Scientist: The residue that stands out at this site is a lysine near the end of a helix, with the nanobody's CDR3 running along its backbone. The target is bacterial ribosome-binding factor A: MSARRAERVGEALREALAELLLREVKDPRVNSVTITSVRVTNDLGTAWVRFRCFGDNAAQERCLAGLRSAQRFLRGQLLRKLDLRRTPQLVFEIDHTLPEMERLSRALRDVTPED

The starting nanobody, numbered sequentially along its chain, is: QVQLVESGGGSVQAGGSLRLSCAASGNTSSTRVVGWFRQAPGKEREGVAALHLLLDTTYYADSVKGRFTVSLDNAKNTVYLQMNSLKPEDTALYYCAAANSVFLREFKRAESINYWGQGTQVTVSA

This is the structural model for those sequences.
């Protein structure tokens, strides 16, 4: 399986997951989820799904738990609706990139004390 | 906006072949599934064949499996339907269709379609 195909599958999965989470998942822990990226292994065995939910770090952890509990349902929907031969195992990860960039930006604006 | 222009329809005797073409133009960046519907007199439009632009997977209605092939020429932005072993039951107005939905299986229903062509007539005589 070429790296180019894995990239296209990743993009299709990102779009499909975003749609399913909006329309089909009613778990209150999964609130305002954004799928920021999906990386798929070349054998299509694993999809690494990075996301953010609305809220603080505790909300992110609750959302992660909700996404994990929905994994079997999501994989079933992906299989049927995308007409795939098989669906990768979904591994959900909180995307810390934006909060870390904002935290660093605020820290860099601190005034250096005088001697 | 996407514009779809079909060509290649016509009359043929049963057992014959036709190739339909659909040239796509405009902003296709959101398009995910392309393919063909048909409408026989007195019937609703039904999905015939579709191709997922990201996954390269295909869908065919049971009535056309093994006889019809959908394909894409990216360089020409053109979708084809090769129809072999045609039957009188294949007589219909054939529409090129494009959908923004990532879900190939939703291409069965007309309400899932974002853009339609004008249609091209296929008539198969016994």
């Amino acid at each position: 399986m070429s790296a180019r195909r894995a990239e296209r599958v990743g993009e299709a999965l990102r779009e499909a997951l975003a749609e399913l989470l909006l329309r089909e998942v009613k778990d209150p822990r999964v609130n305002s989820v954004t799928i920021t990226s999906v990386r798929v292994t070349n054998d299509l065995g694993t999809a690494w799904v990075r996301f953010r939910c609305f809220g603080d770090n505790a909300a992110q952890e609750r959302c992660l738990a909700g996404l994990r509990s929905a994994q079997r349902f999501l994989r079933g929907q992906l299989l049927r609706k995308l007409d795939l031969r098989r669906t990768p195992q979904l591994v959900f990860e909180i995307d810390h990139t934006l909060p870390e960039m904002e935290r660093l930006s605020r820290a860099l604006r601190d005034v250096t004390p005088e001697d | 906006q996407v514009q779809l222009v079909e060509s290649g329809g016509g009359s043929v005797q049963a057992g014959g072949s036709l190739r339909l073409s659909c040239a796509a133009s405009g902003n296709t960046s959101s398009t995910r599934v392309v393919g063909w519907f048909r409408q026989a007199p007195g019937k609703e439009r039904e999905g015939v064949a579709a191709l997922h632009l990201l996954l390269d997977t295909t869908y065919y209605a049971d009535s056309v499996k093994g006889r019809f092939t959908v394909s894409l020429d990216n360089a020409k932005n053109t979708v084809y339907l090769q129809m072999n072993s045609l039957k009188p039951e294949d007589t219909a107005l054939y529409y090129c269709a494009a959908a923004n939905s990532v879900f190939l299986r939703e291409f069965k229903r007309a309400e899932s379609i974002n853009y339609w062509g004008q249609g091209t007539q296929v008539t198969v005589s016994a």

Colleague: That lysine is the target's K81. The site combines a helical stretch from R5 to L20, helix residues R80 to L82, and loop residues D83 and L84. The structures and binding changes here are all computed, and none is measured. Each mutant is compared with the template, the best design so far.

Scientist: Assuming R32Y/T57F were built, would it beat the starting template?

Colleague: Probably not; it is predicted to fall far short. R32 in CDR1 forms a salt bridge with the target's E15, while T57 in CDR2 only grazes L82 and D83. The mutant has no reliable pose, so lost charge and added bulk are both just suspects.

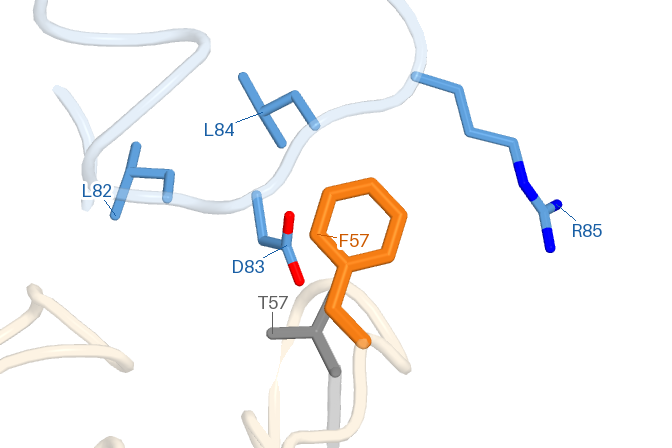
T57F beside target L82, D83, L84 and R85, with the old side chain gray, the new one orange and target residues blue. Only one of the repeated predictions is pictured each time, with dashes for its possible hydrogen bonds; some don't hold up in repeat predictions, and the text doesn't count them.

Scientist: Should A99Q be considered a gain-of-binding mutant?

Colleague: Yes, the predicted gain is large, and it becomes the template. Neither alanine nor glutamine at this CDR3 position steadily touches the target. The binder's V102 picks up the target's L82, so the effect may be indirect, through loop shape.

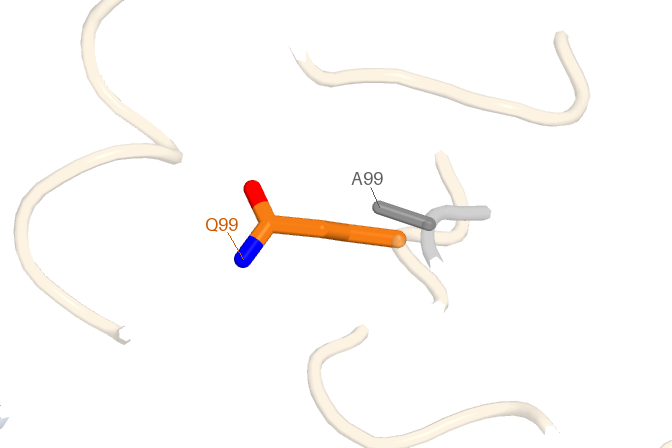
A99Q, with no target residue close enough to draw.

Scientist: Does K108R/A110P sacrifice binding strength?

Colleague: No, predicted strength improves, and both changes join the template. In CDR3, K108 has no steady contact, but R108 makes a salt bridge with the target's D83, which suits its long reach and broad charged tip. Position 110 makes no lasting contact either way, though proline might stiffen the loop. The credit can't be divided. The binder's R105 also ends up near the like-charged target R80.

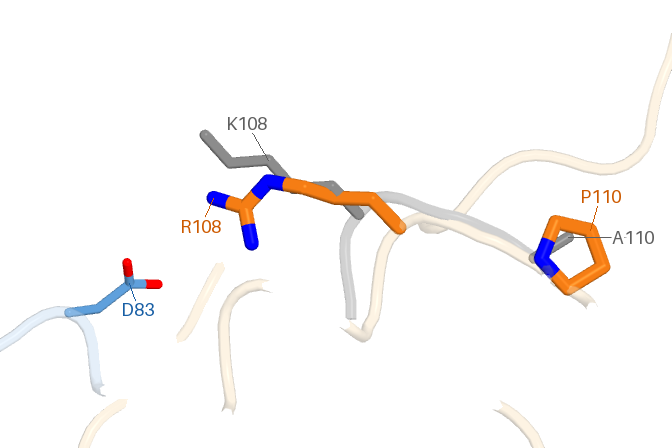
K108R/A110P with target D83.

Scientist: Say whether L55I/E106D raises binding.

Colleague: It doesn't; predicted binding is flat, so the template stays. In CDR2, L55 rests on the target's V9, A12 and L82. Isoleucine keeps V9 and L82, drops A12 and adds a backbone hydrogen bond with R5. Position 106 in CDR3 stays off the target, and the binder's L104 replaces V102 against L82. It looks like an even trade.

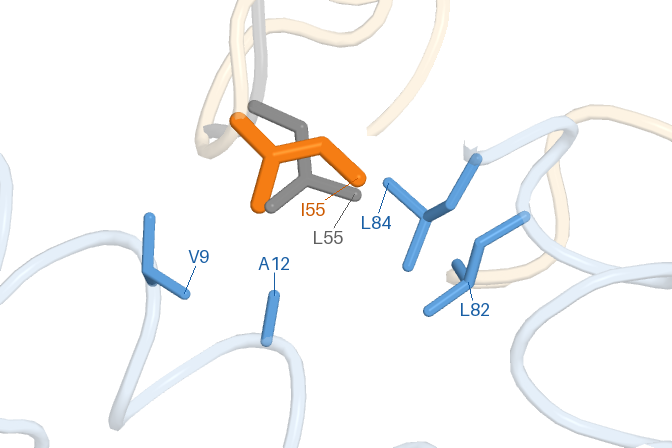
L55I among target V9, A12, L82 and L84.

Scientist: What does D56Q/V102M do to the strength of the complex?

Colleague: Nothing notable in the prediction, and neither change is kept. Position 56 in CDR2 swaps a salt bridge with the target's R8 for simple packing. M102 retains valine's contacts with A12, E15 and A16, leaves L82 and gains a backbone hydrogen bond with E19. The binder's S101 also bonds to E19, while R32 and L54 shed contacts. Gains and losses may cancel.

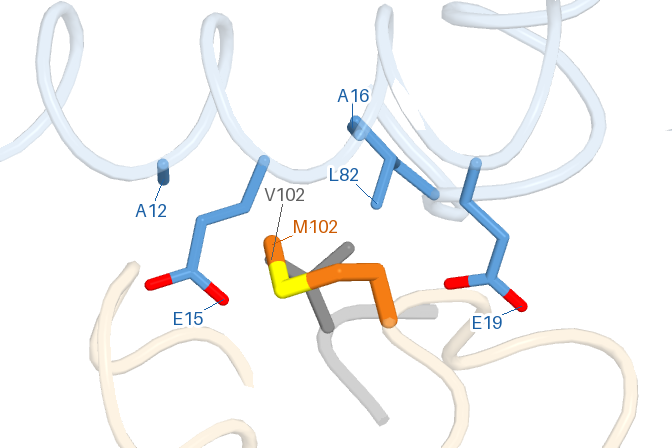
V102M with target A12, E15, A16, E19 and L82.

Scientist: If L104H/R105W were made, would it outdo the template?

Colleague: Probably not; modelled binding is far weaker. Both original CDR3 residues hydrogen-bond to the target's K81, backbone to backbone. H104 keeps its bond but moves from D83 to L82. R105 also lies against R80 and K81, whereas tryptophan finds no stable contact. That loss may matter, although the changes aren't tested separately.

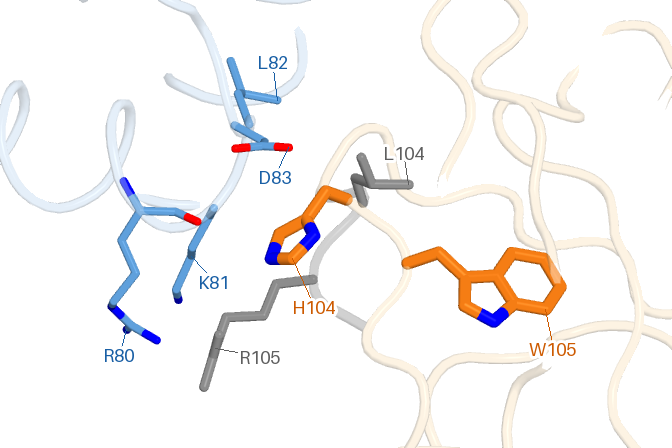
L104H/R105W along target R80, K81, L82 and D83.

Scientist: Does V102I/R108Y count as a gain of binding?

Colleague: No, it is expected to lose heavily. I102 still covers the target's A12, E15 and A16 but misses L82. Uncharged Y108 forfeits the D83 salt bridge. The binder's L104 leaves D83 too, and R105 shifts there from R80. The missing bridge is a plausible cause, but isoleucine may contribute.

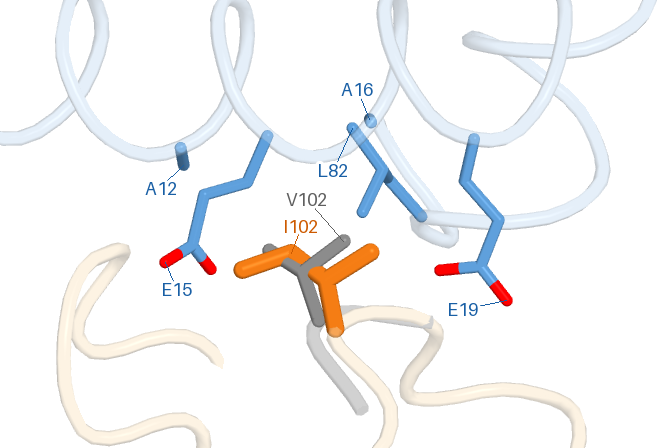
V102I near target A12, E15, A16, E19 and L82.

Scientist: Does L104V/R105K give up strength?

Colleague: Yes, a great deal, as predicted. V104 loses the backbone bond with the target's K81 and trades D83 for L82. K105 keeps its own K81 bond but moves from R80 to D83. The binder's R108 loses its salt bridge, and E106 approaches the like-charged E19. These conservative changes seem to unsettle much of CDR3.

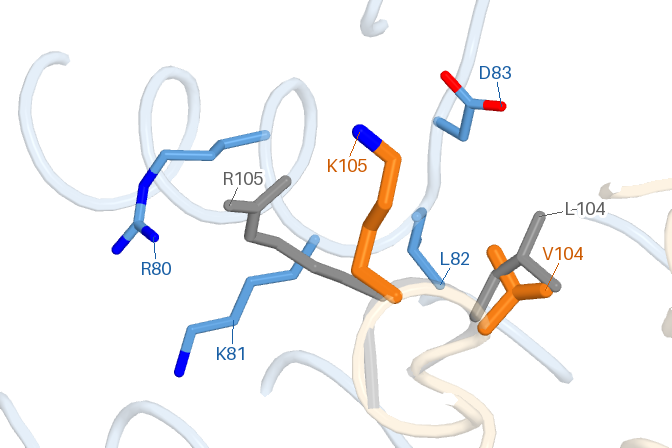
L104V/R105K beside target R80, K81, L82 and D83.

Scientist: Tell me whether F103L/L104A raises binding.

Colleague: It doesn't; it lowers computed binding sharply. F103 in CDR3 spans both helices, touching the target's A16, E19, L20, K81 and L82. Leucine no longer reaches L20 or L82, and A104 keeps the K81 bond but loses D83. New polar links, from binder S101 to E19 and binder E106 to K81, apparently can't replace that packing.

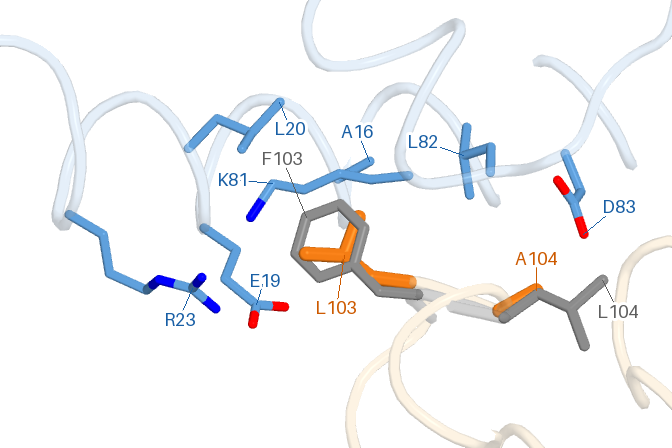
F103L/L104A with target A16, E19, L20, K81, L82 and D83.

Scientist: How does L55T affect the complex?

Colleague: It weakens it in the prediction. Threonine gains a backbone bond with the target's R5 and touches L84, but gives up V9, A12 and L82. The binder's V102 also leaves L82. A short, polar side chain probably covers this hydrophobic patch poorly.

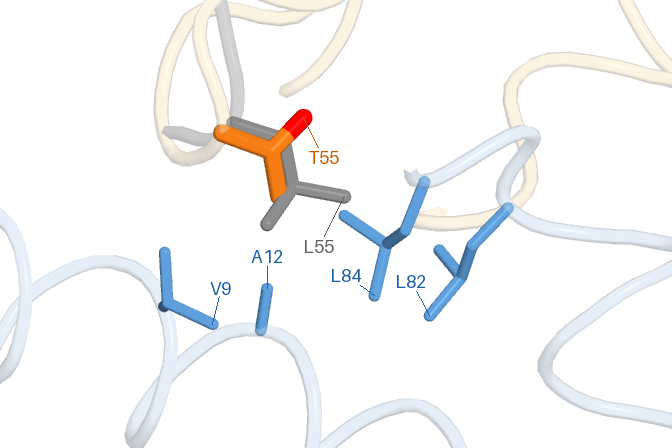
L55T facing target V9, A12, L82 and L84.

Scientist: Supposing H52L were built, would it beat the template?

Colleague: Probably not; it is modelled as far weaker. H52 in CDR2 only brushes the target's A12 and L82, and leucine brushes just L82. Yet its neighbours shift: the binder's L55 loses L82, V102 loses A12 and L104 loses D83, despite new contacts elsewhere. Histidine may help position both loops.

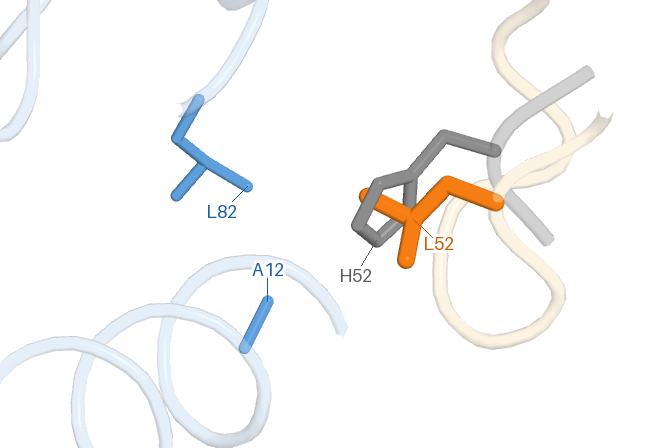
H52L near target A12 and L82.

Scientist: Should H52N be classed as a gain?

Colleague: No, it loses predicted binding, though less than leucine. Asparagine has no steady target contact, and the binder's R105 moves off R80. That explains little. With a nonpolar and a polar replacement both falling short, histidine's particular shape may matter.

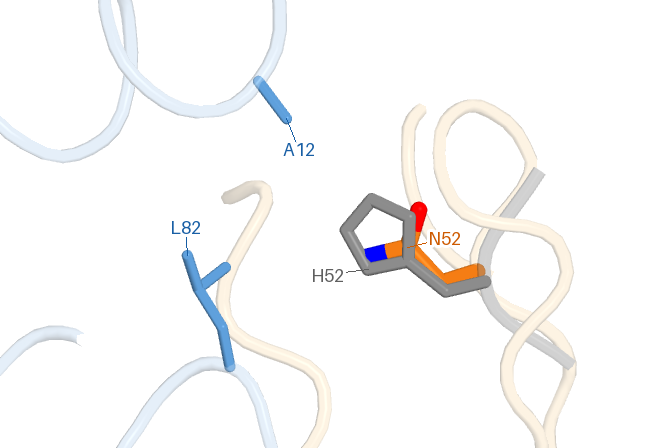
H52N near target A12 and L82.

Scientist: Does R32P/L53R cost binding strength?

Colleague: Yes, the predicted cost is large. In the template, R32 pairs with the target's E11 and E15, while L53 in CDR2 skims R8. No trustworthy pose emerges for the mutant. Proline removes a well-matched charge, and R53 could repel R8, so either might be responsible.

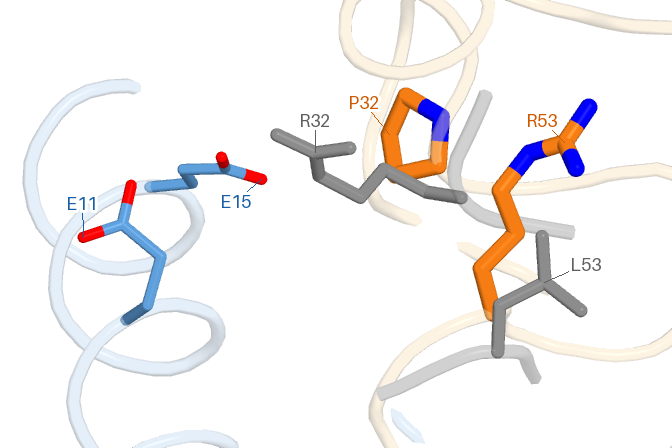
R32P/L53R with target E11 and E15.

Scientist: Say whether L54K/V102W improves binding.

Colleague: It doesn't; expected binding drops steeply. L54 in CDR2 lies against the target's R8, E11 and A12, with a backbone bond to R8, and V102 sits close against the same helix. The mutant's pose is too uncertain to read. Lysine brings positive charge near R8, and tryptophan may be too bulky.

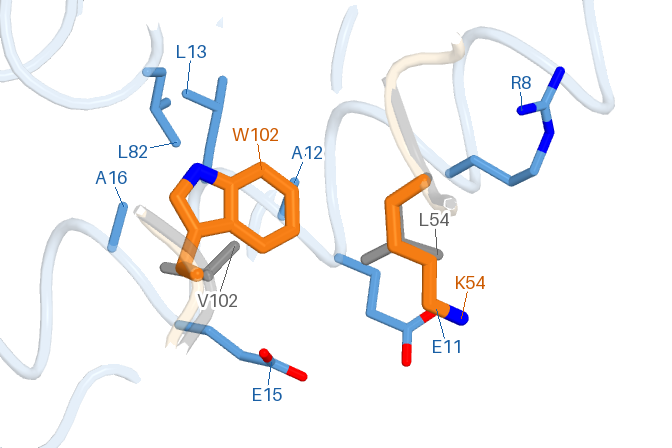
L54K/V102W laid onto the template's pose, with target R8, E11, A12, E15, A16 and L82.

Scientist: What does L55M/E106G do to the strength of the complex?

Colleague: It is predicted to strengthen it, and this becomes the template. M55 keeps the target's A12 and L82, exchanges V9 for L84 and adds the R5 backbone bond, while the binder's V102 leaves L82. Isoleucine and threonine make that bond too, so flexible hydrophobic packing seems a likelier help. Position 106 makes no steady contact before or after, but glycine could ease the loop's turn. Neither change earns sole credit.

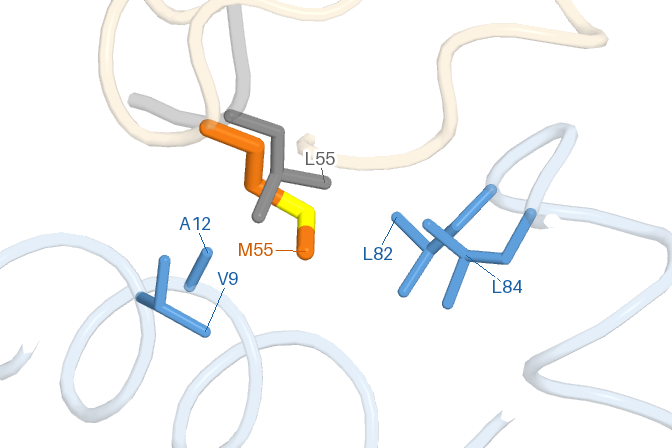
L55M among target V9, A12, L82 and L84.

Scientist: Would F103W/L104H, if built, bind better than this template?

Colleague: Probably not; the prediction puts it far behind, with no dependable pose. Tryptophan may overfill the space F103 occupies by the target's L20 and L82, or histidine may disturb L104's fit along K81 and D83.

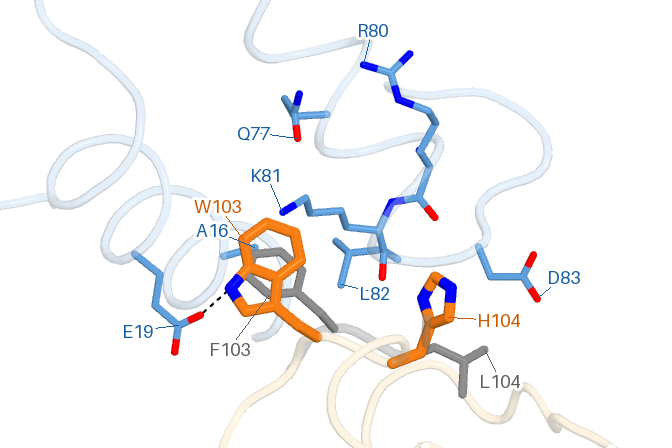
F103W/L104H with target A16, E19, K81, L82 and D83.

Scientist: Is L104V on its own a gain-of-binding mutant?

Colleague: No, the computed loss is large. Valine loses the backbone bond with the target's K81 and makes only glancing contact from K81 to D83. The binder's M55 and V102 shift, and D56 loses a salt bridge with R5. Both mutants carrying V104 lack that backbone bond, suggesting that branching next to the backbone fits badly here.

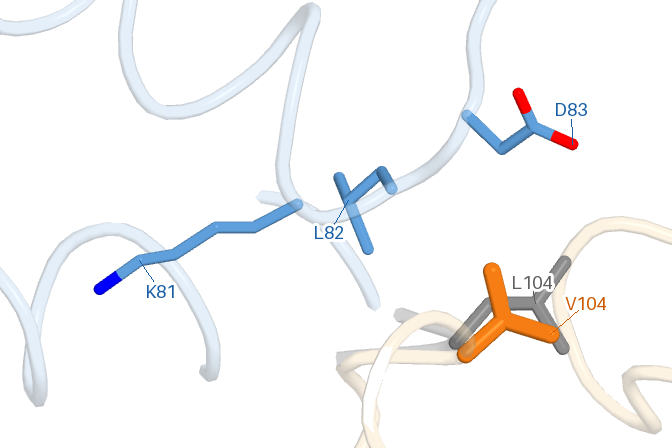
L104V beside target K81, L82 and D83.

Scientist: Does L104M sacrifice binding strength?

Colleague: No, predicted strength is preserved, and the template stays. Methionine keeps the K81 backbone bond and the D83 packing, and adds the target's L82. Like leucine, it is fairly long and unbranched near the backbone, which may be why it fits.

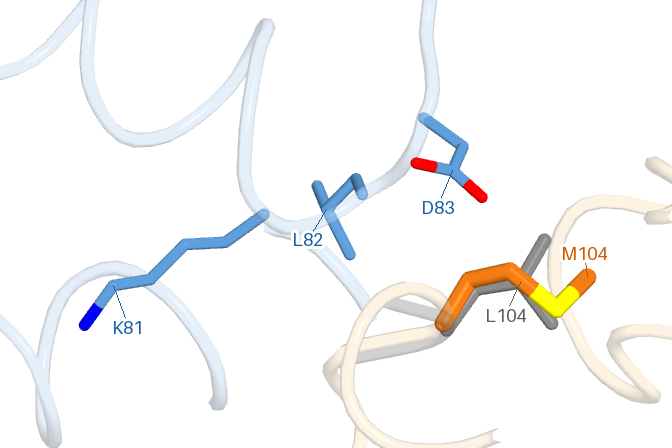
L104M beside target K81, L82 and D83.

Scientist: Which design comes out best overall?

Colleague: The one carrying L55M/A99Q/E106G/K108R/A110P, with a confidently modelled interface and far better predicted binding than the start: QVQLVESGGGSVQAGGSLRLSCAASGNTSSTRVVGWFRQAPGKEREGVAALHLLMDTTYYADSVKGRFTVSLDNAKNTVYLQMNSLKPEDTALYYCAAQNSVFLRGFRRPESINYWGQGTQVTVSA

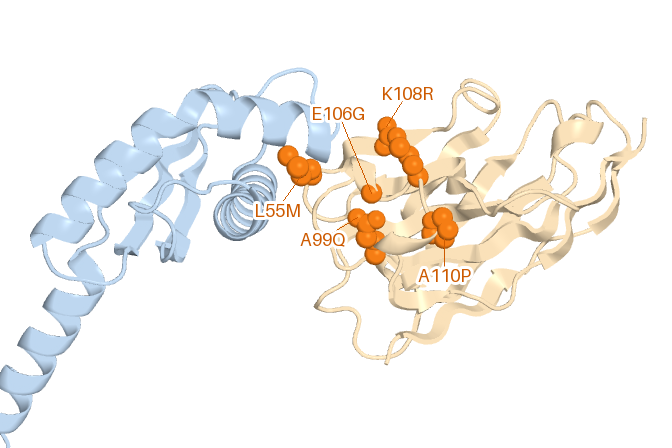
The final complex, with the target pale blue, the binder pale orange and side chains that differ from the start as orange spheres.

Scientist: So what does this target want from a binder?

Colleague: The predictions favor a hydrophobic centre edged with matching charges. The binder's F103 spans the helices at L20 and L82, compact V102 and L54 lie against A12, and methionine or a similar hydrophobic residue at 55 covers L82. Leucine or methionine at 104, together with R105, holds the backbone of K81. Around these, the binder's R32 meets E15, R108 meets D83, and D56 meets R5 and R8, though D56 appears replaceable in one paired mutant. H52 and Q99 are favored despite little direct contact.

The predictions argue against valine at 104, threonine at 55, and leucine or asparagine at 52. On the weaker evidence of paired changes, they also discourage tryptophan at 102, 103 or 105, shrinking F103, adding positive charge at 53 or 54, and removing the arginines at 32, 105 or 108.